User: The target is a single-stranded DNA-binding protein from Lactobacillales: MNHVSLIGRLIKEVAVHQSEKGNSVCRNTLAVQNIYRQNDGDKQTDFIQVIAFGKMADRIQRFVKKGDRLGIEGRIHSRHYKNRDQQDVYVTEVIIEECYFLEPKSQDSEPEETDEFASIFTVEGE

The starting design is a 65-residue minibinder: DFMDRFNRIIEKMNIPQLKKLVDFLADEVIEDGGRSETLASMFTNAFDVYERKKAEAEAAEAANQ

Co-folded model of the target and the binder:
């Protein structure tokens, strides 16, 4: 059994490669913070390669932006190749099987949160 | 072995050839439901090469500006 669950943020702009047949592929990197740190000032972040196929890629493109929190379930895919120095290079990535959008969709791209912050800080005694 | 030979072949392919290969492998992985580790490795290795060569071509165009 090969299963992984992660919560993190995408660090790259969301881009989808679409085949001529219309099948979509989305690759990105998920930044996952270690929640069991002893010290909040010592931030340990794991950068996990993720890939989505088909409708999952389409959903990510539609609903997730760079920096959004994203929950995923999937499986670990391990591959390797020999580089020019004939050394084995191992790549580990997660094939996304389920995705959970952890930001409110209607608010993911709203600049009004910034304006609301500014209002709170400057003027309102309320 | 097969993957070593495959990896050498894709390194020699040009961007249009790689795009066709990547599209074919993406379709195969999706139809397989992502269950074949070999298909997934072929696709992800080819996609890495494709993306790298596109980035190199874009950098070369920028250098000509």
């Amino acid at each position: 059994m090969n299963h992984v669950s992660l919560i993190g943020r995408l660090i790259k702009e969301v881009a989808v490669h679409q085949s001529e047949k219309g099948n979509s592929v989305c690759r990105n990197t998920l930044a996952v913070q270690n929640i069991y740190r002893q010290n909040d000032g010592d931030k340990q972040t794991d950068f996990i390669q993720v890939i989505a196929f088909g409708k999952m890629a389409d959903r990510i493109q539609r609903f997730v932006k760079k920096g959004d929190r994203l929950g995923i379930e999937g499986r670990i895919h391990s591959r390797h190749y020999k580089n020019r120095d004939q050394q084995d290079v191992y790549v580990t990535e997660v094939i996304i099987e389920e995705c959970y959008f952890l930001e409110p969709k209607s608010q993911d791209s709203e600049p009004e949160e910034t304006d609301e912050f500014a209002s709170i800080f400057t003027v309102e005694g309320e | 072995d097969f993957m070593d030979r495959f990896n050498r072949i894709i390194e020699k392919m040009n961007i249009p050839q790689l795009k066709k290969l990547v599209d074919f492998l993406a379709d195969e992985v999706i139809e397989d439901g992502g269950r074949s580790e070999t298909l997934a490795s072929m696709f992800t290795n080819a996609f890495d090469v494709y993306e790298r060569k596109k980035a190199e071509a874009e950098a070369a165009e920028a250098a000509n500006q």

Where does it sit on the target?

Advisor: Its second and third helices lie across the target's strands. The site includes the nonpolar target residues V25 and F53, the histidines H17 and H77, and charged residues such as R27, R75, R79 and E93. All structures and binding effects here are computed predictions, not measurements.

User: In helix 3, binder T44 lies against target R79 and E93 and hydrogen-bonds to both. What does T44D do?

Advisor: Predicted affinity decreases sharply, so the starting design remains the running best. The model cannot place this mutant reliably, leaving no new contacts to read. One possible cause is repulsion between the aspartate and target E93, despite the arginine nearby.

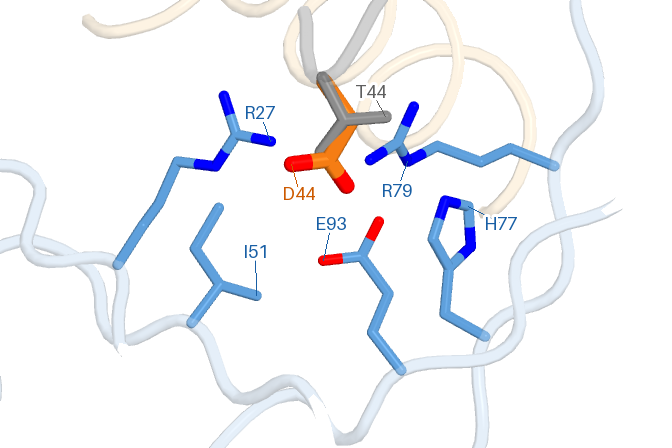
T44D with target R27, I51, H77, R79 and E93, showing the old side chain in gray, the new one in orange and target residues in blue. In every panel, a dashed line is a polar contact in that particular model; a bond that most other predictions lack is treated as absent in the text.

User: Binder R35, in a loop, only grazes target R75. What about R35P?

Advisor: Predicted affinity is about the same, and the mutation is not kept. Proline also just brushes R75. The backbone hydrogen bond from binder G34 to R75 disappears, and binder D23 comes near the like-charged target E20, apparently at little net cost.

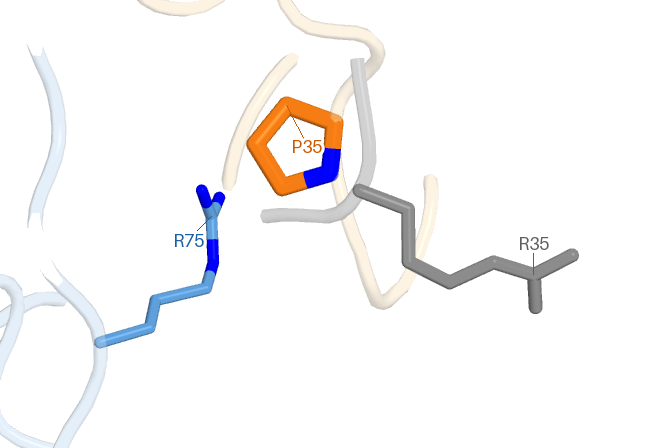
R35P beside target R75.

User: Binder F47 in helix 3 rests against target H17 and R27. How does F47Y fare?

Advisor: By the model, this mutant is less likely to bind, so F47 stays. No dependable bound arrangement emerges. The added hydroxyl may be hard to accommodate without a hydrogen-bond partner.

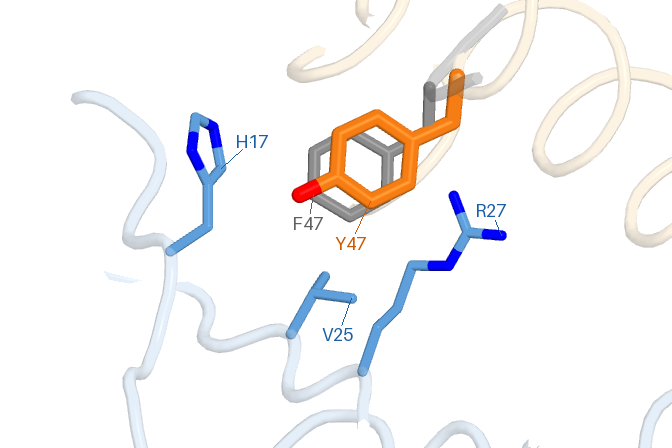
F47Y with target H17, V25 and R27.

User: One turn earlier, binder F43 touches target V25, I51 and F53. What happens with F43Y?

Advisor: Predicted affinity decreases, and the running best is unchanged. The mutant's placement is uncertain, but phenylalanine's partners are all nonpolar, so burying a hydroxyl among them is plausibly costly.

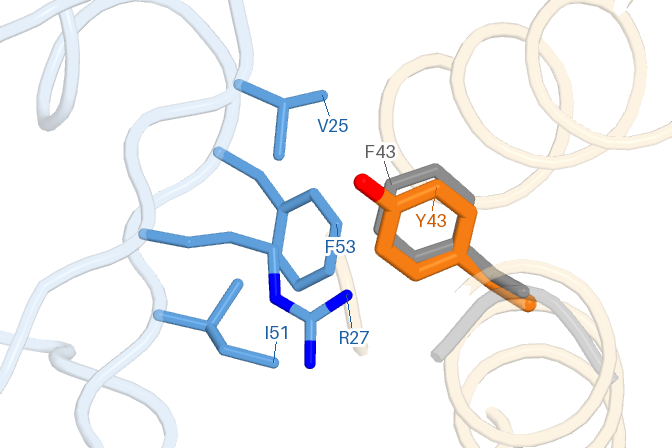
F43Y with target V25, R27, I51 and F53.

User: In helix 2, binder D23 hydrogen-bonds to target H17 and contacts S19. And D23Y?

Advisor: The model makes it far less likely to bind, and it is dropped. With no trustworthy pose, the reason is a guess: a bulky ring may not fit where a short polar side chain reaches the histidine.

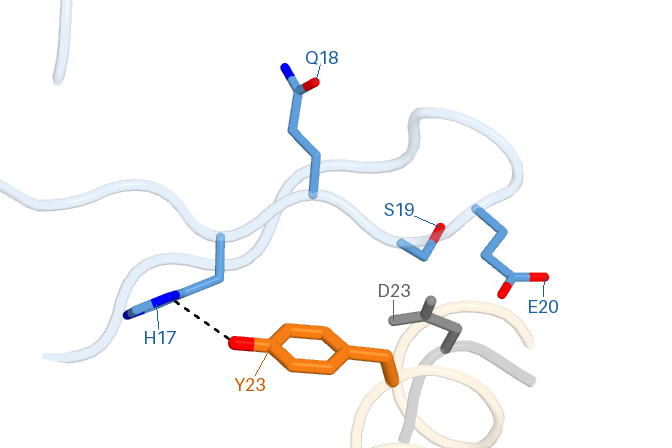
D23Y alongside target H17, Q18, S19 and E20.

User: Binder A40 in helix 3 sits against target H77. What does A40V change?

Advisor: Predicted affinity increases, making this mutant the running best. Valine keeps the H77 contact, while binder F43 loses touch with target I51. The larger side chain may fill the space beside the histidine more fully, though no new partner explains the gain.

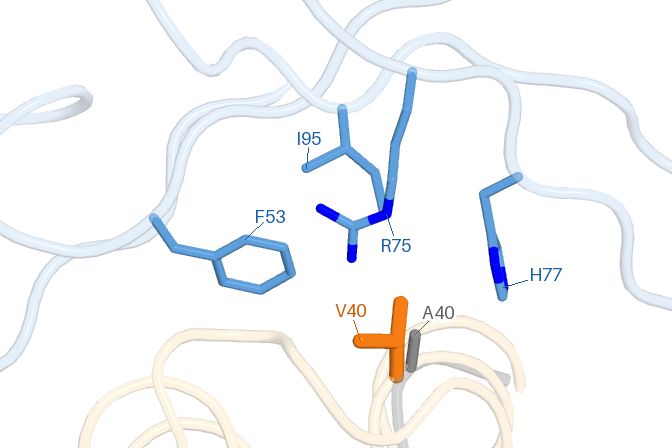
A40V with target F53, R75, H77 and I95.

User: Binder A26 in helix 2 hardly reaches target V25. What if A26L is added?

Advisor: The mutant is more likely to bind, by the model, and A26L joins A40V in the running best. Leucine contacts target N23, S24, V25 and F53. Binder F47 now also meets target V25, and binder E51 forms a salt bridge with target R27, while binder I30 loses target F53. Leucine probably covers nonpolar surface that alanine is too short to reach.

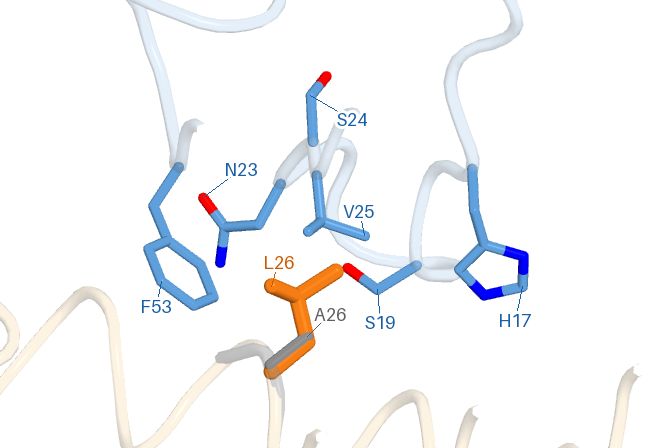
A26L among target H17, S19, N23, S24, V25 and F53.

User: In the loop, binder G34 makes a backbone hydrogen bond to target R75. How does G34V do?

Advisor: It increases predicted affinity, so the running best becomes A26L+G34V+A40V. The backbone bond survives, and the new side chain leans on target F53. The benefit likely comes from adding a hydrophobic contact without giving up the polar one.

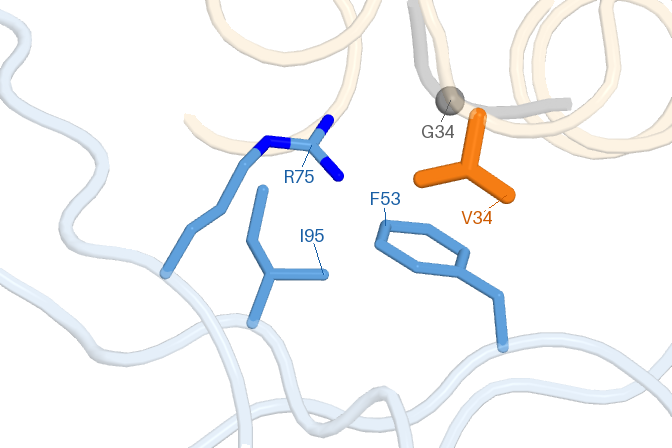
G34V with target F53, R75 and I95.

User: Binder I30 in helix 2 now touches target N23 and G54. What about I30V?

Advisor: There is little change in predicted affinity, and I30 stays. Valine reaches the same two residues, suggesting that isoleucine's extra carbon contributes little.

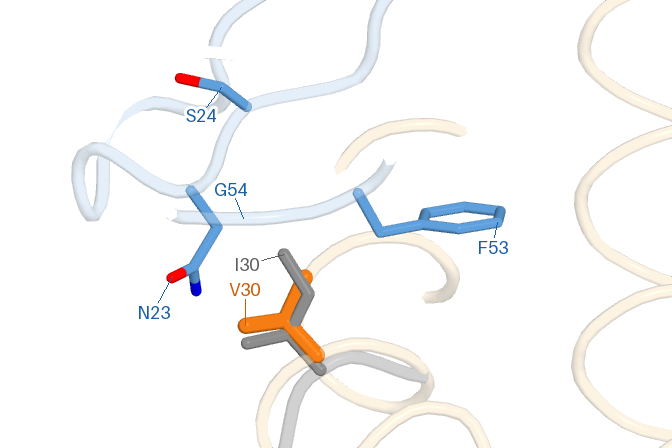
I30V with target N23, S24, F53 and G54.

User: Binder S41 in helix 3 hydrogen-bonds to target H77. What comes of S41T?

Advisor: The model finds it about as likely to bind as the running best, so it is not carried forward. Threonine keeps the bond and adds a contact with target R79. The hydroxyl common to both residues may be what counts.

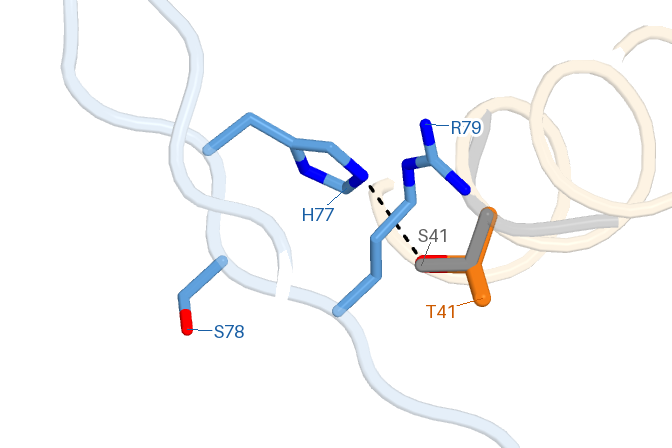
S41T next to target H77, S78 and R79.

User: In the running best, binder T44 touches and hydrogen-bonds to target R79. What does T44S do?

Advisor: Predicted affinity holds roughly steady, and T44 is retained. Serine still touches R79 but hydrogen-bonds to target E93 instead. Binder E56 gains a salt bridge with target R84, and binder F47 loses target V25. Taken with T44D, this suggests that a small, neutral hydroxyl suits a spot between opposite charges.

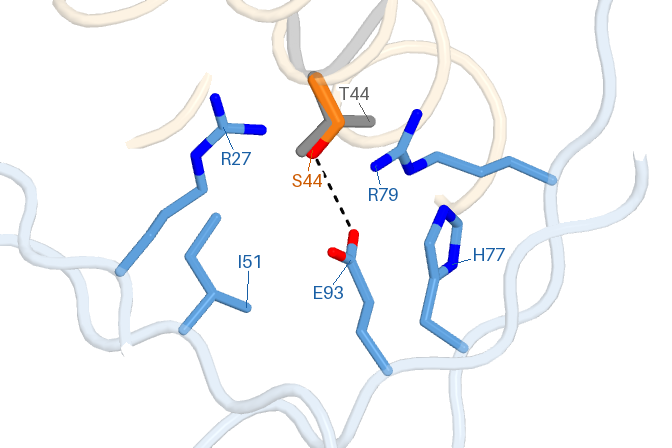
T44S with target R27, I51, H77, R79 and E93.

User: Binder E11 in helix 1 has no lasting contact with the target. And E11Q?

Advisor: It leaves predicted affinity essentially unchanged and is set aside. Glutamine finds no consistent partner either, so this charge probably matters little to the interface.

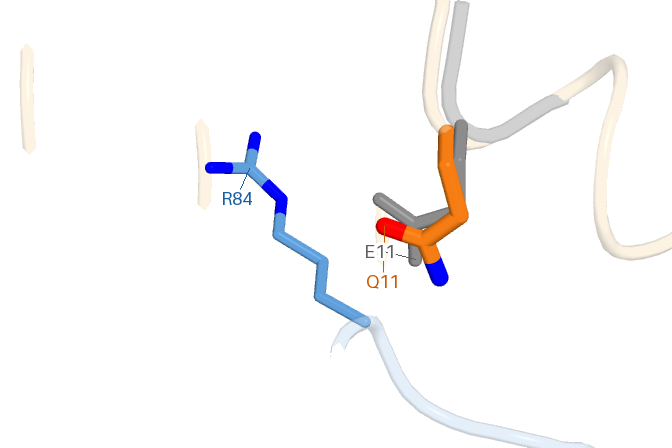
E11Q shown with target R84.

User: Binder V29 in helix 2 lies against target F53. How does V29Q fare?

Advisor: This mutation decreases predicted affinity, so V29 stays. Glutamine still meets F53, and binder I30 shifts from target G54 to F53. A polar amide is presumably a poorer neighbor for that ring than valine's hydrocarbon side chain.

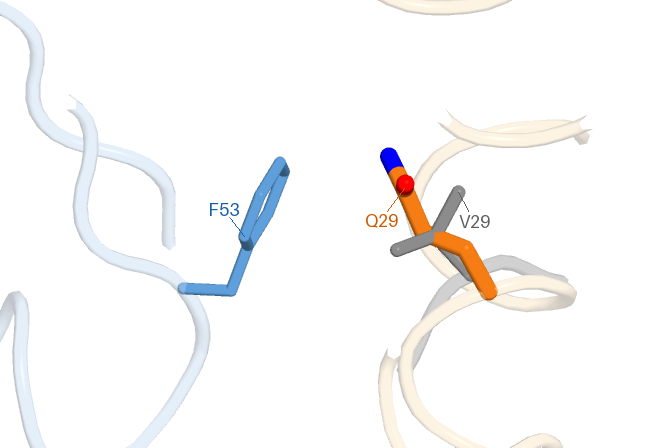
V29Q beside target F53.

User: Back at binder I30, which contacts target N23 and G54, what about I30L?

Advisor: Predicted affinity is similar, and the running best stands. Leucine keeps both partners and adds target F53. That may bring little because binder L26, V29, V34 and F43 already surround the ring.

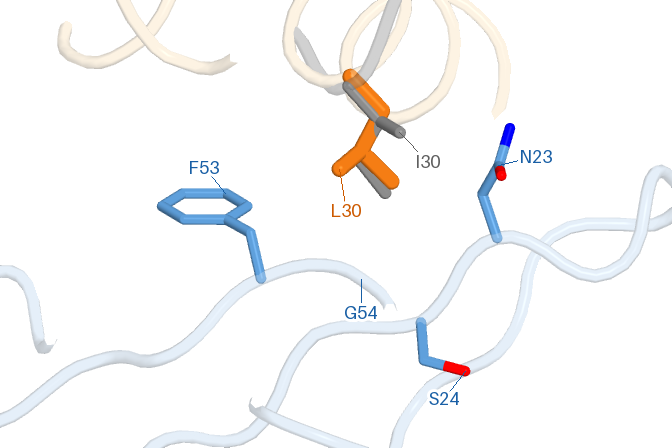
I30L with target N23, S24, F53 and G54.

User: Binder A59, far along helix 3, makes no persistent target contact. What happens with A59K?

Advisor: By the model, binding is about equally likely, and the mutation is not adopted. Lysine forms no stable contact either, which fits a position outside the interface.

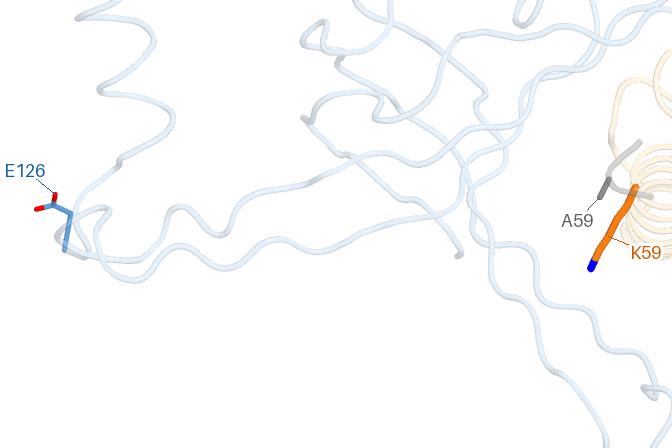
A59K shown with target E126.

User: Binder D23 still hydrogen-bonds to target H17 and touches S19. What does D23N do?

Advisor: Predicted affinity hardly moves, so D23 remains. Asparagine preserves both interactions. Alongside D23Y, this implies that size and hydrogen bonding matter more here than negative charge.

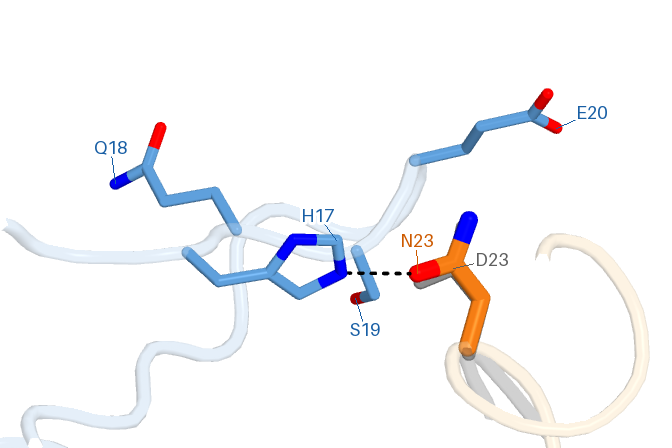
D23N alongside target H17, Q18, S19 and E20.

User: Binder R35 in the loop still makes only glancing contact with target R75. What about R35E?

Advisor: A large decrease in predicted affinity follows, and R35 is kept. Glutamate likewise only skims R75, and binder I30 loses its contact with target G54. These contacts do not explain so large a drop, especially as opposite charges should attract. Proline is tolerated here in the starting design, so introducing glutamate may matter more than losing arginine.

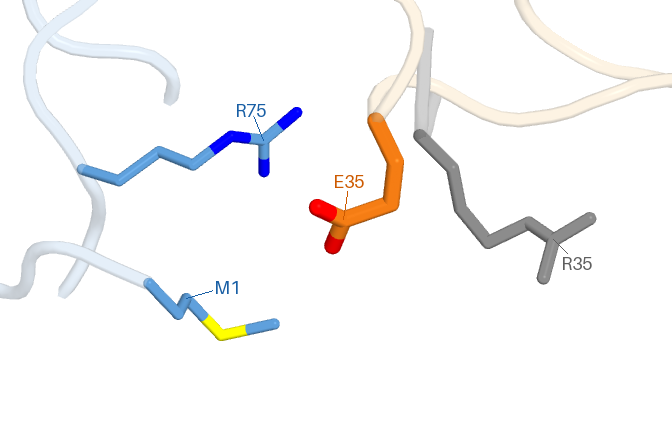
R35E with target M1 and R75.

User: Which design comes out best overall?

Advisor: It is A26L+G34V+A40V, with a confidently modelled interface and predicted affinity far above that of the start: DFMDRFNRIIEKMNIPQLKKLVDFLLDEVIEDGVRSETLVSMFTNAFDVYERKKAEAEAAEAANQ

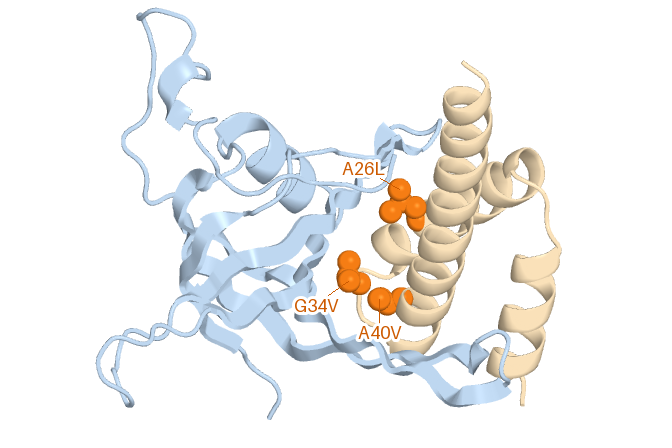
The whole final complex, with the target pale blue, the binder pale orange and the side chains changed by A26L+G34V+A40V as orange spheres.

User: What does this target want from a binder?

Advisor: The predictions favor nonpolar coverage of the patch around target V25 and F53, supplied by binder L26, V29, V34, F43 and F47, with binder V40 against target H77 and I95. Each retained mutation replaces alanine or glycine with a larger aliphatic residue. Binder position 30 is more permissive, accepting isoleucine, valine or leucine about equally.

Around that patch, the model favors compact hydrogen-bonding side chains: aspartate or asparagine at binder position 23 for target H17, and serine or threonine at binder positions 41 and 44, near target H77 and R79. Binder D27 also hydrogen-bonds to target S19 and N23, and binder E37, D48 and E51 form salt bridges with target arginines, though no mutant tests those residues.

The predictions argue against tyrosine at binder positions 43 and 47 and glutamine at 29, and most strongly against tyrosine at 23, aspartate at 44 and glutamate at 35. A nearby target arginine is not reason enough to add an acidic side chain.